The starting design is a nanobody (VHH) of 116 residues, modelled against PTS sugar transporter subunit IIB from Bacillaceae.

Target sequence: MRNILLVCAAGMSTSLLVQKMEKEAASMGHEGKIWAVSVDEINAHIDSADIVLVGPQIRYKLPKLKELGNEKGIPVEMINPSDYGMMNARNILEASFKILDGKGA

Starting nanobody: EVQLVESGGGQVETGGSLRLSCQASGSIDGIPVMAWFRQRPGKEREFVATIILSKGKITYGSSVKGRFTISRDNAKSTVYLQMNSLKPEDTAVYYCYAAKFGSASWGQGTQVTVSS

This is the structural model for those sequences.
Amino acid sequence: MRNILLVCAAGMSTSLLVQKMEKEAASMGHEGKIWAVSVDEINAHIDSADIVLVGPQIRYKLPKLKELGNEKGIPVEMINPSDYGMMNARNILEASFKILDGKGA
Amino acid sequence: EVQLVESGGGQVETGGSLRLSCQASGSIDGIPVMAWFRQRPGKEREFVATIILSKGKITYGSSVKGRFTISRDNAKSTVYLQMNSLKPEDTAVYYCYAAKFGSASWGQGTQVTVSS
């Protein structure tokens, strides 16, 4: 079971990406939850996640978010901006699983 | 959708204590997180405490660690925030927060005022 938490600047684009990722993950046989929160909500959620994916629009927050993840043993990675813009859910999921399989990318 | 009602706010002197309650109306089955946030005057909303309901894991914001305690009563669908050693800097509107995967609910807030 692999829980994927997206942290984004809020908005409709994030909800649609999560929907696409849920559909794609189901077709891939993935077990786990995919959801998104805004950056000010992350502290309430991060301990529920196996990996945190950061939206490119909040790249400036990435160093602090990686610091938080390191304290908790949870990988934090920015979503590839091209994949985010194209809503390429499969690429985003495959990159996430590669990190989780490697545990420390 | 879960509705959240906070109570227990009020005015208290520096060094005092208050206990906030957040009662969820509706089903909280499958809600992984309940939390407290606060908004101090002129500031952005900030994290106070969280409890991950499925695991019982509790985390605090650095400014309240050691002074505040989050707890729950599953039978009453209620989460509490015990606030001890209160300081004027703790003056804020305190919001209950509940989230399950894909959605979140906020309470309307309860005012806490700590006088010097």

Residues are numbered sequentially along each chain, not by an antibody scheme. All structures and changes in binding described here are computed, and none has been measured.

The nanobody sits on a helical stretch of the target running from D40 to D47. From CDR3, Y97 lies against target E41, A44 and H45, hydrogen-bonding to E41 and H45, while F101 rests on K33 and W35 beside the helix. In CDR2, T50 touches target A44 and hydrogen-bonds to its backbone. Binder I52, K55, K57 and T59 gather around target D47, with K57 forming a salt bridge. V33 of CDR1 meets target A44. Framework residues F37, F47 and W106 cover target E41, N43 and A44 between them, and binder R45 pairs with target D40.

## Mutant 1: A104L

A104L in CDR3 is predicted to weaken binding. The alanine only grazes target E41, and with leucine the nanobody can no longer be placed reliably on the target. A branched hydrocarbon may be a poor neighbor for a carboxylate, since it offers neither charge nor a hydrogen bond.

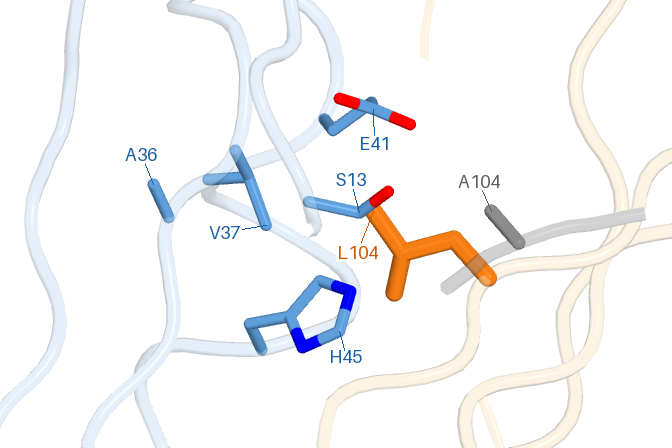
A104L near target E41 and H45, with the old side chain in gray, the new one in orange and target residues in blue. The close-ups each come from a single predicted structure, whose polar contacts are dashed; some don't hold up in repeat predictions, and the text doesn't count them.

## Mutant 2: A35R

With A35R in CDR1, predicted affinity is lower. Binder A35 sits at the edge of contact with target A44, and the mutant has no dependable bound model. Arginine probably needs more room than this spot provides.

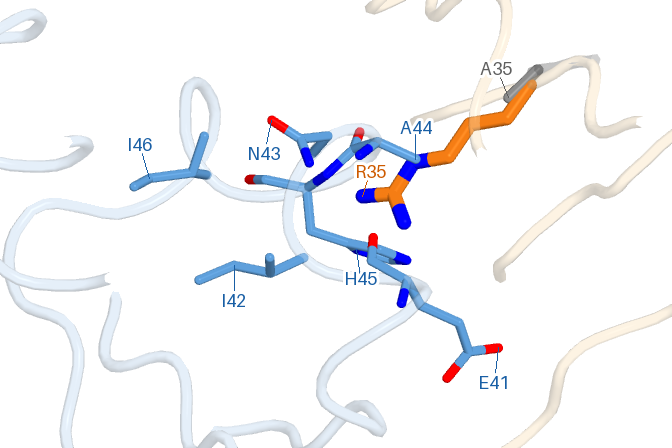
A35R laid onto the parent's pose, beside target residues E41 to I46.

## Mutant 3: V33L+K55G+F101Y

V33L+K55G+F101Y is a poorer predicted binder than the parent sequence. The edits enlarge the CDR1 residue touching target A44, remove the CDR2 lysine at a position that hydrogen-bonds to the target's D47 backbone, and add a hydroxyl to the CDR3 ring on target K33 and W35. The resulting pose is uncertain, and no single edit can be blamed.

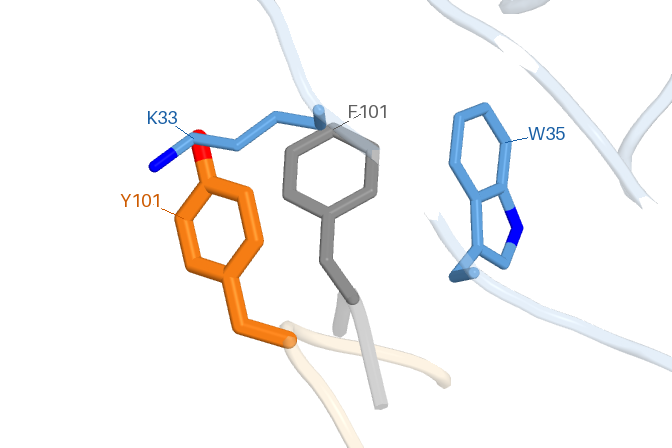
The F101Y edit laid onto the parent's pose, with target K33 and W35.

## Mutant 4: Y97H

The calculation disfavors Y97H. This CDR3 tyrosine hydrogen-bonds to target E41 and H45 while lying against both of them and A44. Histidine yields no trustworthy pose. Although it can also form hydrogen bonds, it is shorter and may be unable to reach the same partners.

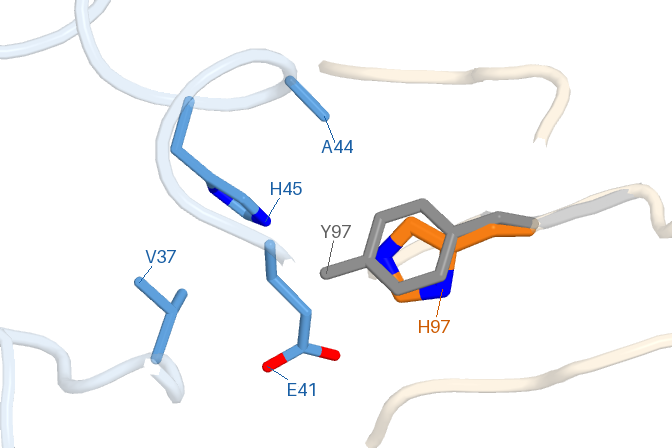
Y97H laid onto the parent's pose, among target V37, E41, A44 and H45.

## Mutant 5: G102L

G102L in CDR3 is predicted to diminish binding. The glycine brushes target W35, so a leucine could in principle add hydrophobic contact, but the mutant does not settle into a clear binding mode. The loop may depend on glycine's small size or backbone freedom.

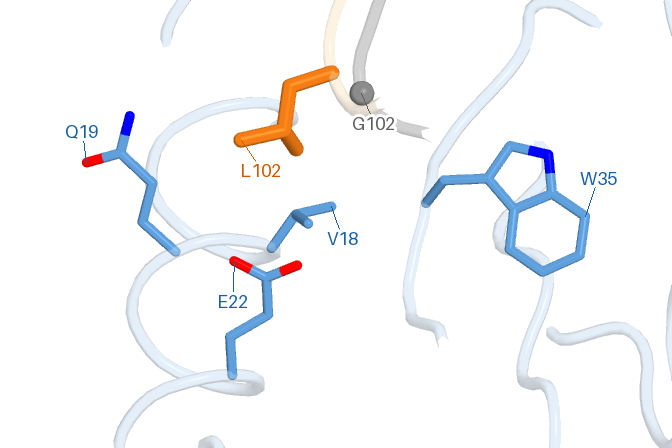
G102L with target V18, Q19, E22 and W35.

## Mutant 6: T59V

T59V in CDR2 is favored by the calculation and joins the parent sequence. Threonine hydrogen-bonds to target D47, whereas valine, of nearly the same shape, simply rests against it. The hydrogen bond is evidently dispensable in the model, perhaps because water serves the aspartate just as well. The contacts alone do not explain the gain.

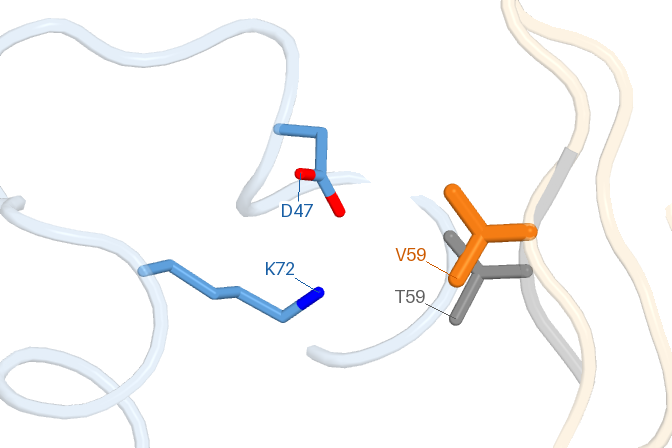
T59V beside target D47 and K72.

## Mutant 7: F101N

Predicted affinity is much lower with F101N. The CDR3 phenylalanine lies against target K33 and W35, and asparagine leaves the complex poorly defined. A small amide is probably no substitute for a broad ring next to a tryptophan and the hydrocarbon stem of a lysine.

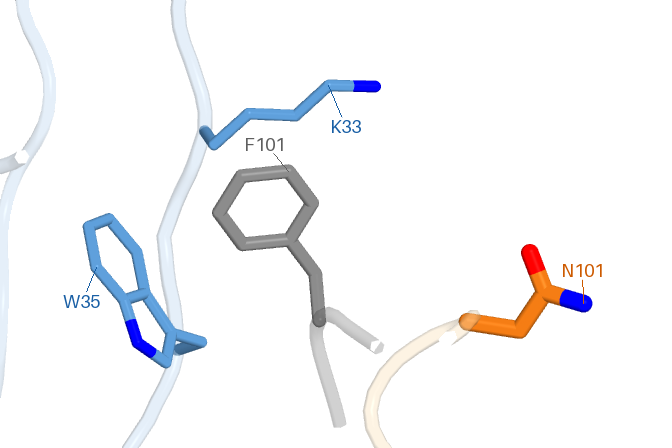
F101N laid onto the parent's pose, next to target K33 and W35.

## Mutant 8: T50Y

T50Y in CDR2 is predicted to weaken binding greatly. Threonine fits against target A44 and hydrogen-bonds to its backbone, while the tyrosine mutant has no reliable placement. Tyrosine keeps a hydroxyl but holds it much farther out, on a ring that likely crowds the helix.

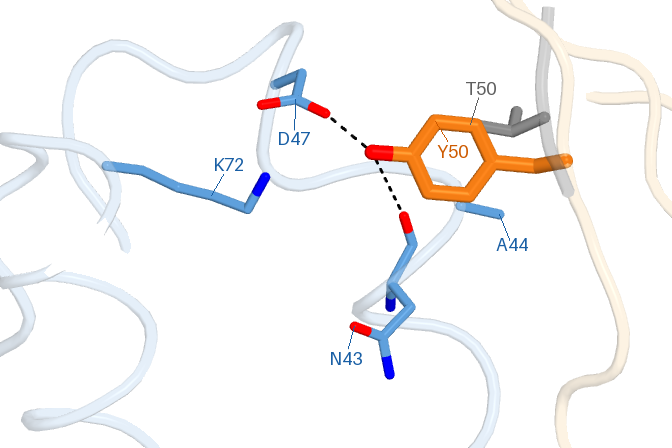
T50Y with target N43, A44, D47 and K72.

## Mutant 9: F101I

F101I makes a far poorer predicted binder. No convincing pose remains once isoleucine replaces the ring on target K33 and W35. Hydrophobicity alone seems insufficient here, which suggests that the flat aromatic shape matters.

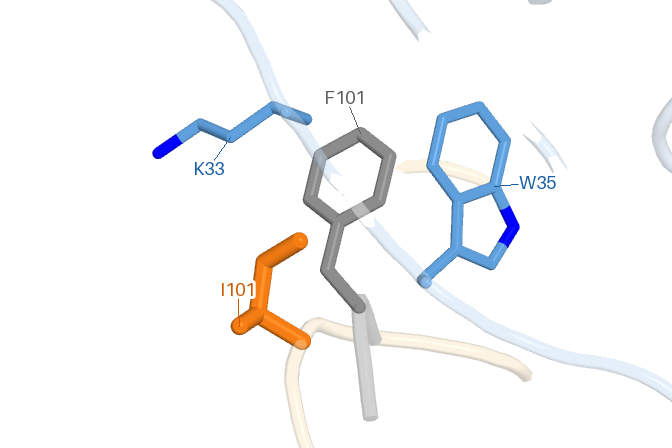
F101I laid onto the parent's pose, facing target K33 and W35.

## Mutant 10: T50D+V59F+A99L

The calculation strongly disfavors T50D+V59F+A99L. In the parent sequence, binder T50 bonds to the target's A44 backbone, V59 leans on target D47, and A99 in CDR3 lightly touches target H45. The mutant's position on the target is unresolved. A new negative charge near an acidic helix and the added bulk at 59 and 99 are all plausible causes, and they cannot be separated.

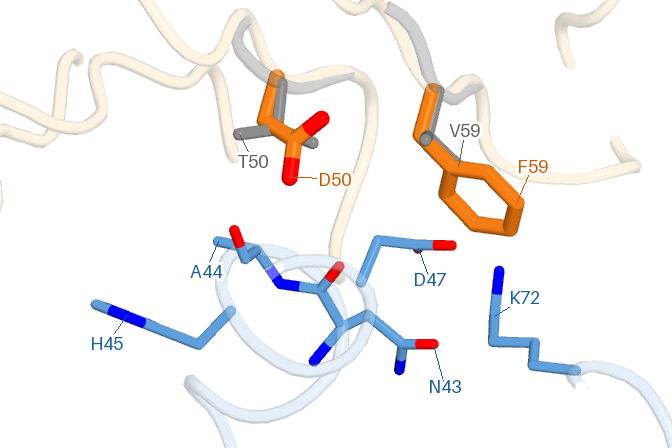
The T50D and V59F edits laid onto the parent's pose, with target N43, A44, H45, D47 and K72.

## Mutant 11: F101Q

F101Q is predicted to diminish binding sharply. As with asparagine and isoleucine, losing the ring that meets target K33 and W35 leaves no dependable pose. Glutamine's extra length over asparagine does not help, reinforcing the inference that this position needs an aromatic side chain.

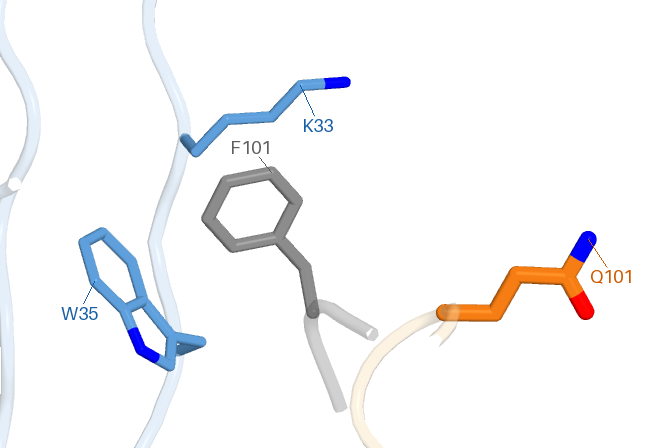
F101Q laid onto the parent's pose, alongside target K33 and W35.

## Mutant 12: A104K

A104K is predicted to strengthen binding and is carried forward with T59V. Where alanine hardly reaches target E41, lysine lies along it and forms a salt bridge. Since leucine is disfavored at this position, the benefit probably comes from complementary charge on a flexible chain rather than from added size.

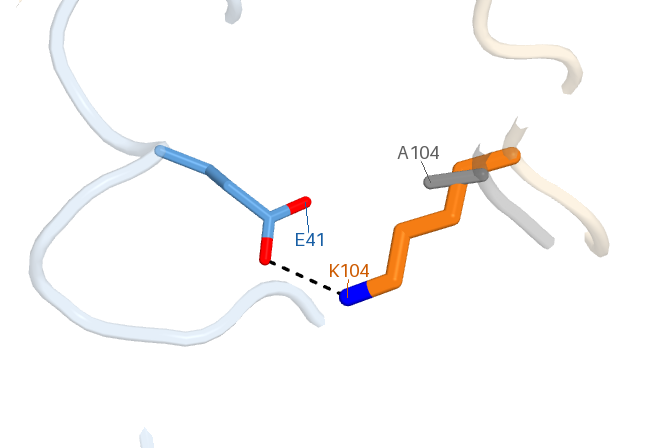
A104K next to target E41.

## Mutant 13: A35I

With A35I, predicted affinity is far lower. Isoleucine replaces an alanine that just reaches target A44, and the bound arrangement becomes uncertain. Both a charged and a nonpolar replacement are now disfavored here, which points to a shortage of space.

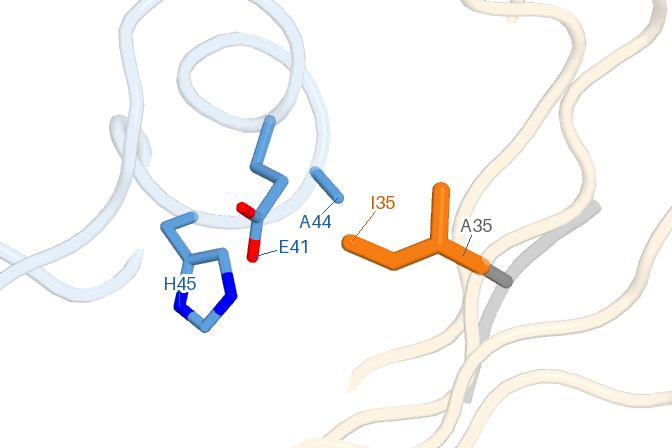
A35I laid onto the parent's pose, near target E41, A44 and H45.

## Mutant 14: P32L

P32L in CDR1 gives a poorer predicted binder. Proline has no consistent contact with the target, and leucine gains only a glancing one with target W35. Meanwhile, neighboring binder V33 loses its contact with target A44. Removing the proline may shift the loop, at a cost that the faint new contact does not repay.

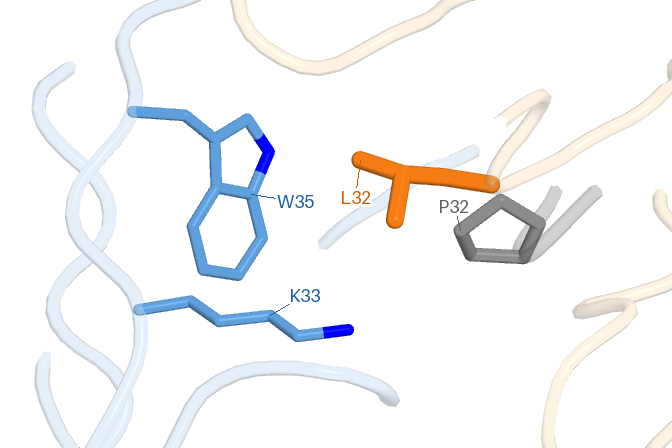
P32L with target K33 and W35.

## Mutant 15: P32L+V59A+F101Y

P32L+V59A+F101Y is predicted to boost binding, and all three edits enter the parent sequence. This time binder L32 sits firmly against target W35 and S48. Y101 keeps the ring contact with target K33 and W35. Binder V59 is by now only marginally in touch with target D47 and K72, as is the alanine replacing it. Elsewhere, binder V33 gives up target A44 and binder I52 gives up target D47, suggesting a small rearrangement.

P32L alone is disfavored on the same parent sequence, so the gain requires at least one of the other edits, though their shares are unknown. One possibility is that tyrosine helps L32 settle against the tryptophan they both touch.

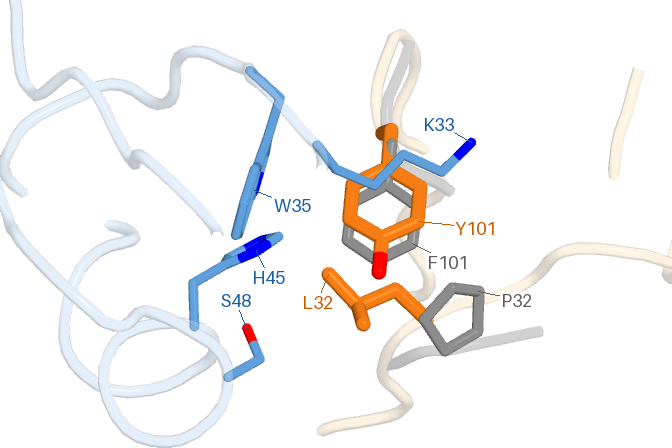
The F101Y and P32L edits with target K33, W35, H45 and S48.

## Mutant 16: K57N

Predicted affinity is much lower for K57N in CDR2. Lysine rests against target D47, while asparagine makes no lasting contact with the target. The shorter, neutral side chain probably loses both the reach and the attraction to the aspartate, even though the parent sequence at this stage shows no distinct salt bridge there.

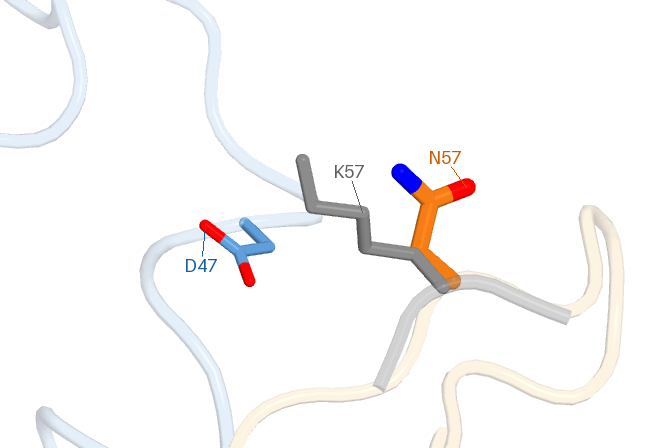
K57N beside target D47.

## Mutant 17: A35K

A35K is heavily disfavored by the calculation. The alanine's slight contact with target A44 gives way to a complex that cannot be modelled with confidence. Lysine thus follows arginine and isoleucine, consistent with a tight spot where even a charge complementary to the acidic helix cannot offset the bulk.

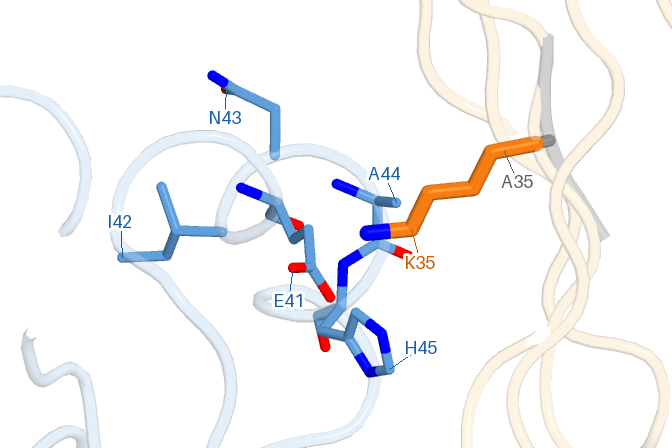
A35K laid onto the parent's pose, against target residues E41 to H45.

## What the target wants

The best design is mutant 15, which differs from the start by P32L+T59A+F101Y+A104K. It is a far better predicted binder than the starting nanobody, and its interface is modelled with moderate confidence.

Final nanobody: EVQLVESGGGQVETGGSLRLSCQASGSIDGILVMAWFRQRPGKEREFVATIILSKGKIAYGSSVKGRFTISRDNAKSTVYLQMNSLKPEDTAVYYCYAAKYGSKSWGQGTQVTVSS

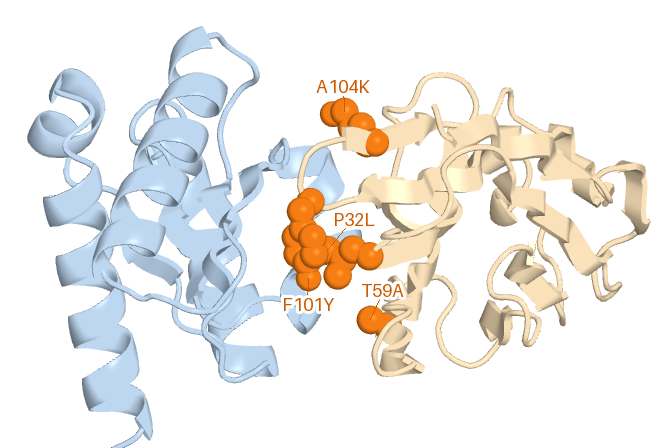
The whole final complex, with the target in pale blue, the binder in pale orange and the side chains that differ from the start as orange spheres.

The predictions favor a close fit around target A44 and H45. Binder Y97 supplies a ring and hydrogen bonds to target E41 and H45, and the compact, polar T50 bonds to the target's A44 backbone. Binder F37 and F47 also cover A44, while V33 ends up on target H45 and I52 on target S48.

At the target's acidic residues, the calculation favors long, positive side chains: binder K104 for E41 and binder K57 for D47. Binder position 59 does not need its hydrogen bond, and valine or alanine appears there in the favored designs. The target's K33 and W35 patch calls for an aromatic ring at binder 101, either phenylalanine or tyrosine. Leucine at binder 32 extends this contact, but is favored only together with V59A+F101Y.

The predictions argue against enlarging binder A35, putting tyrosine at 50 or leucine at 102 or 104, shortening Y97 or K57, and removing the ring at 101. Many of these mutants lack a reliable pose, so the positions to protect are clearer than the structural reasons for protecting them.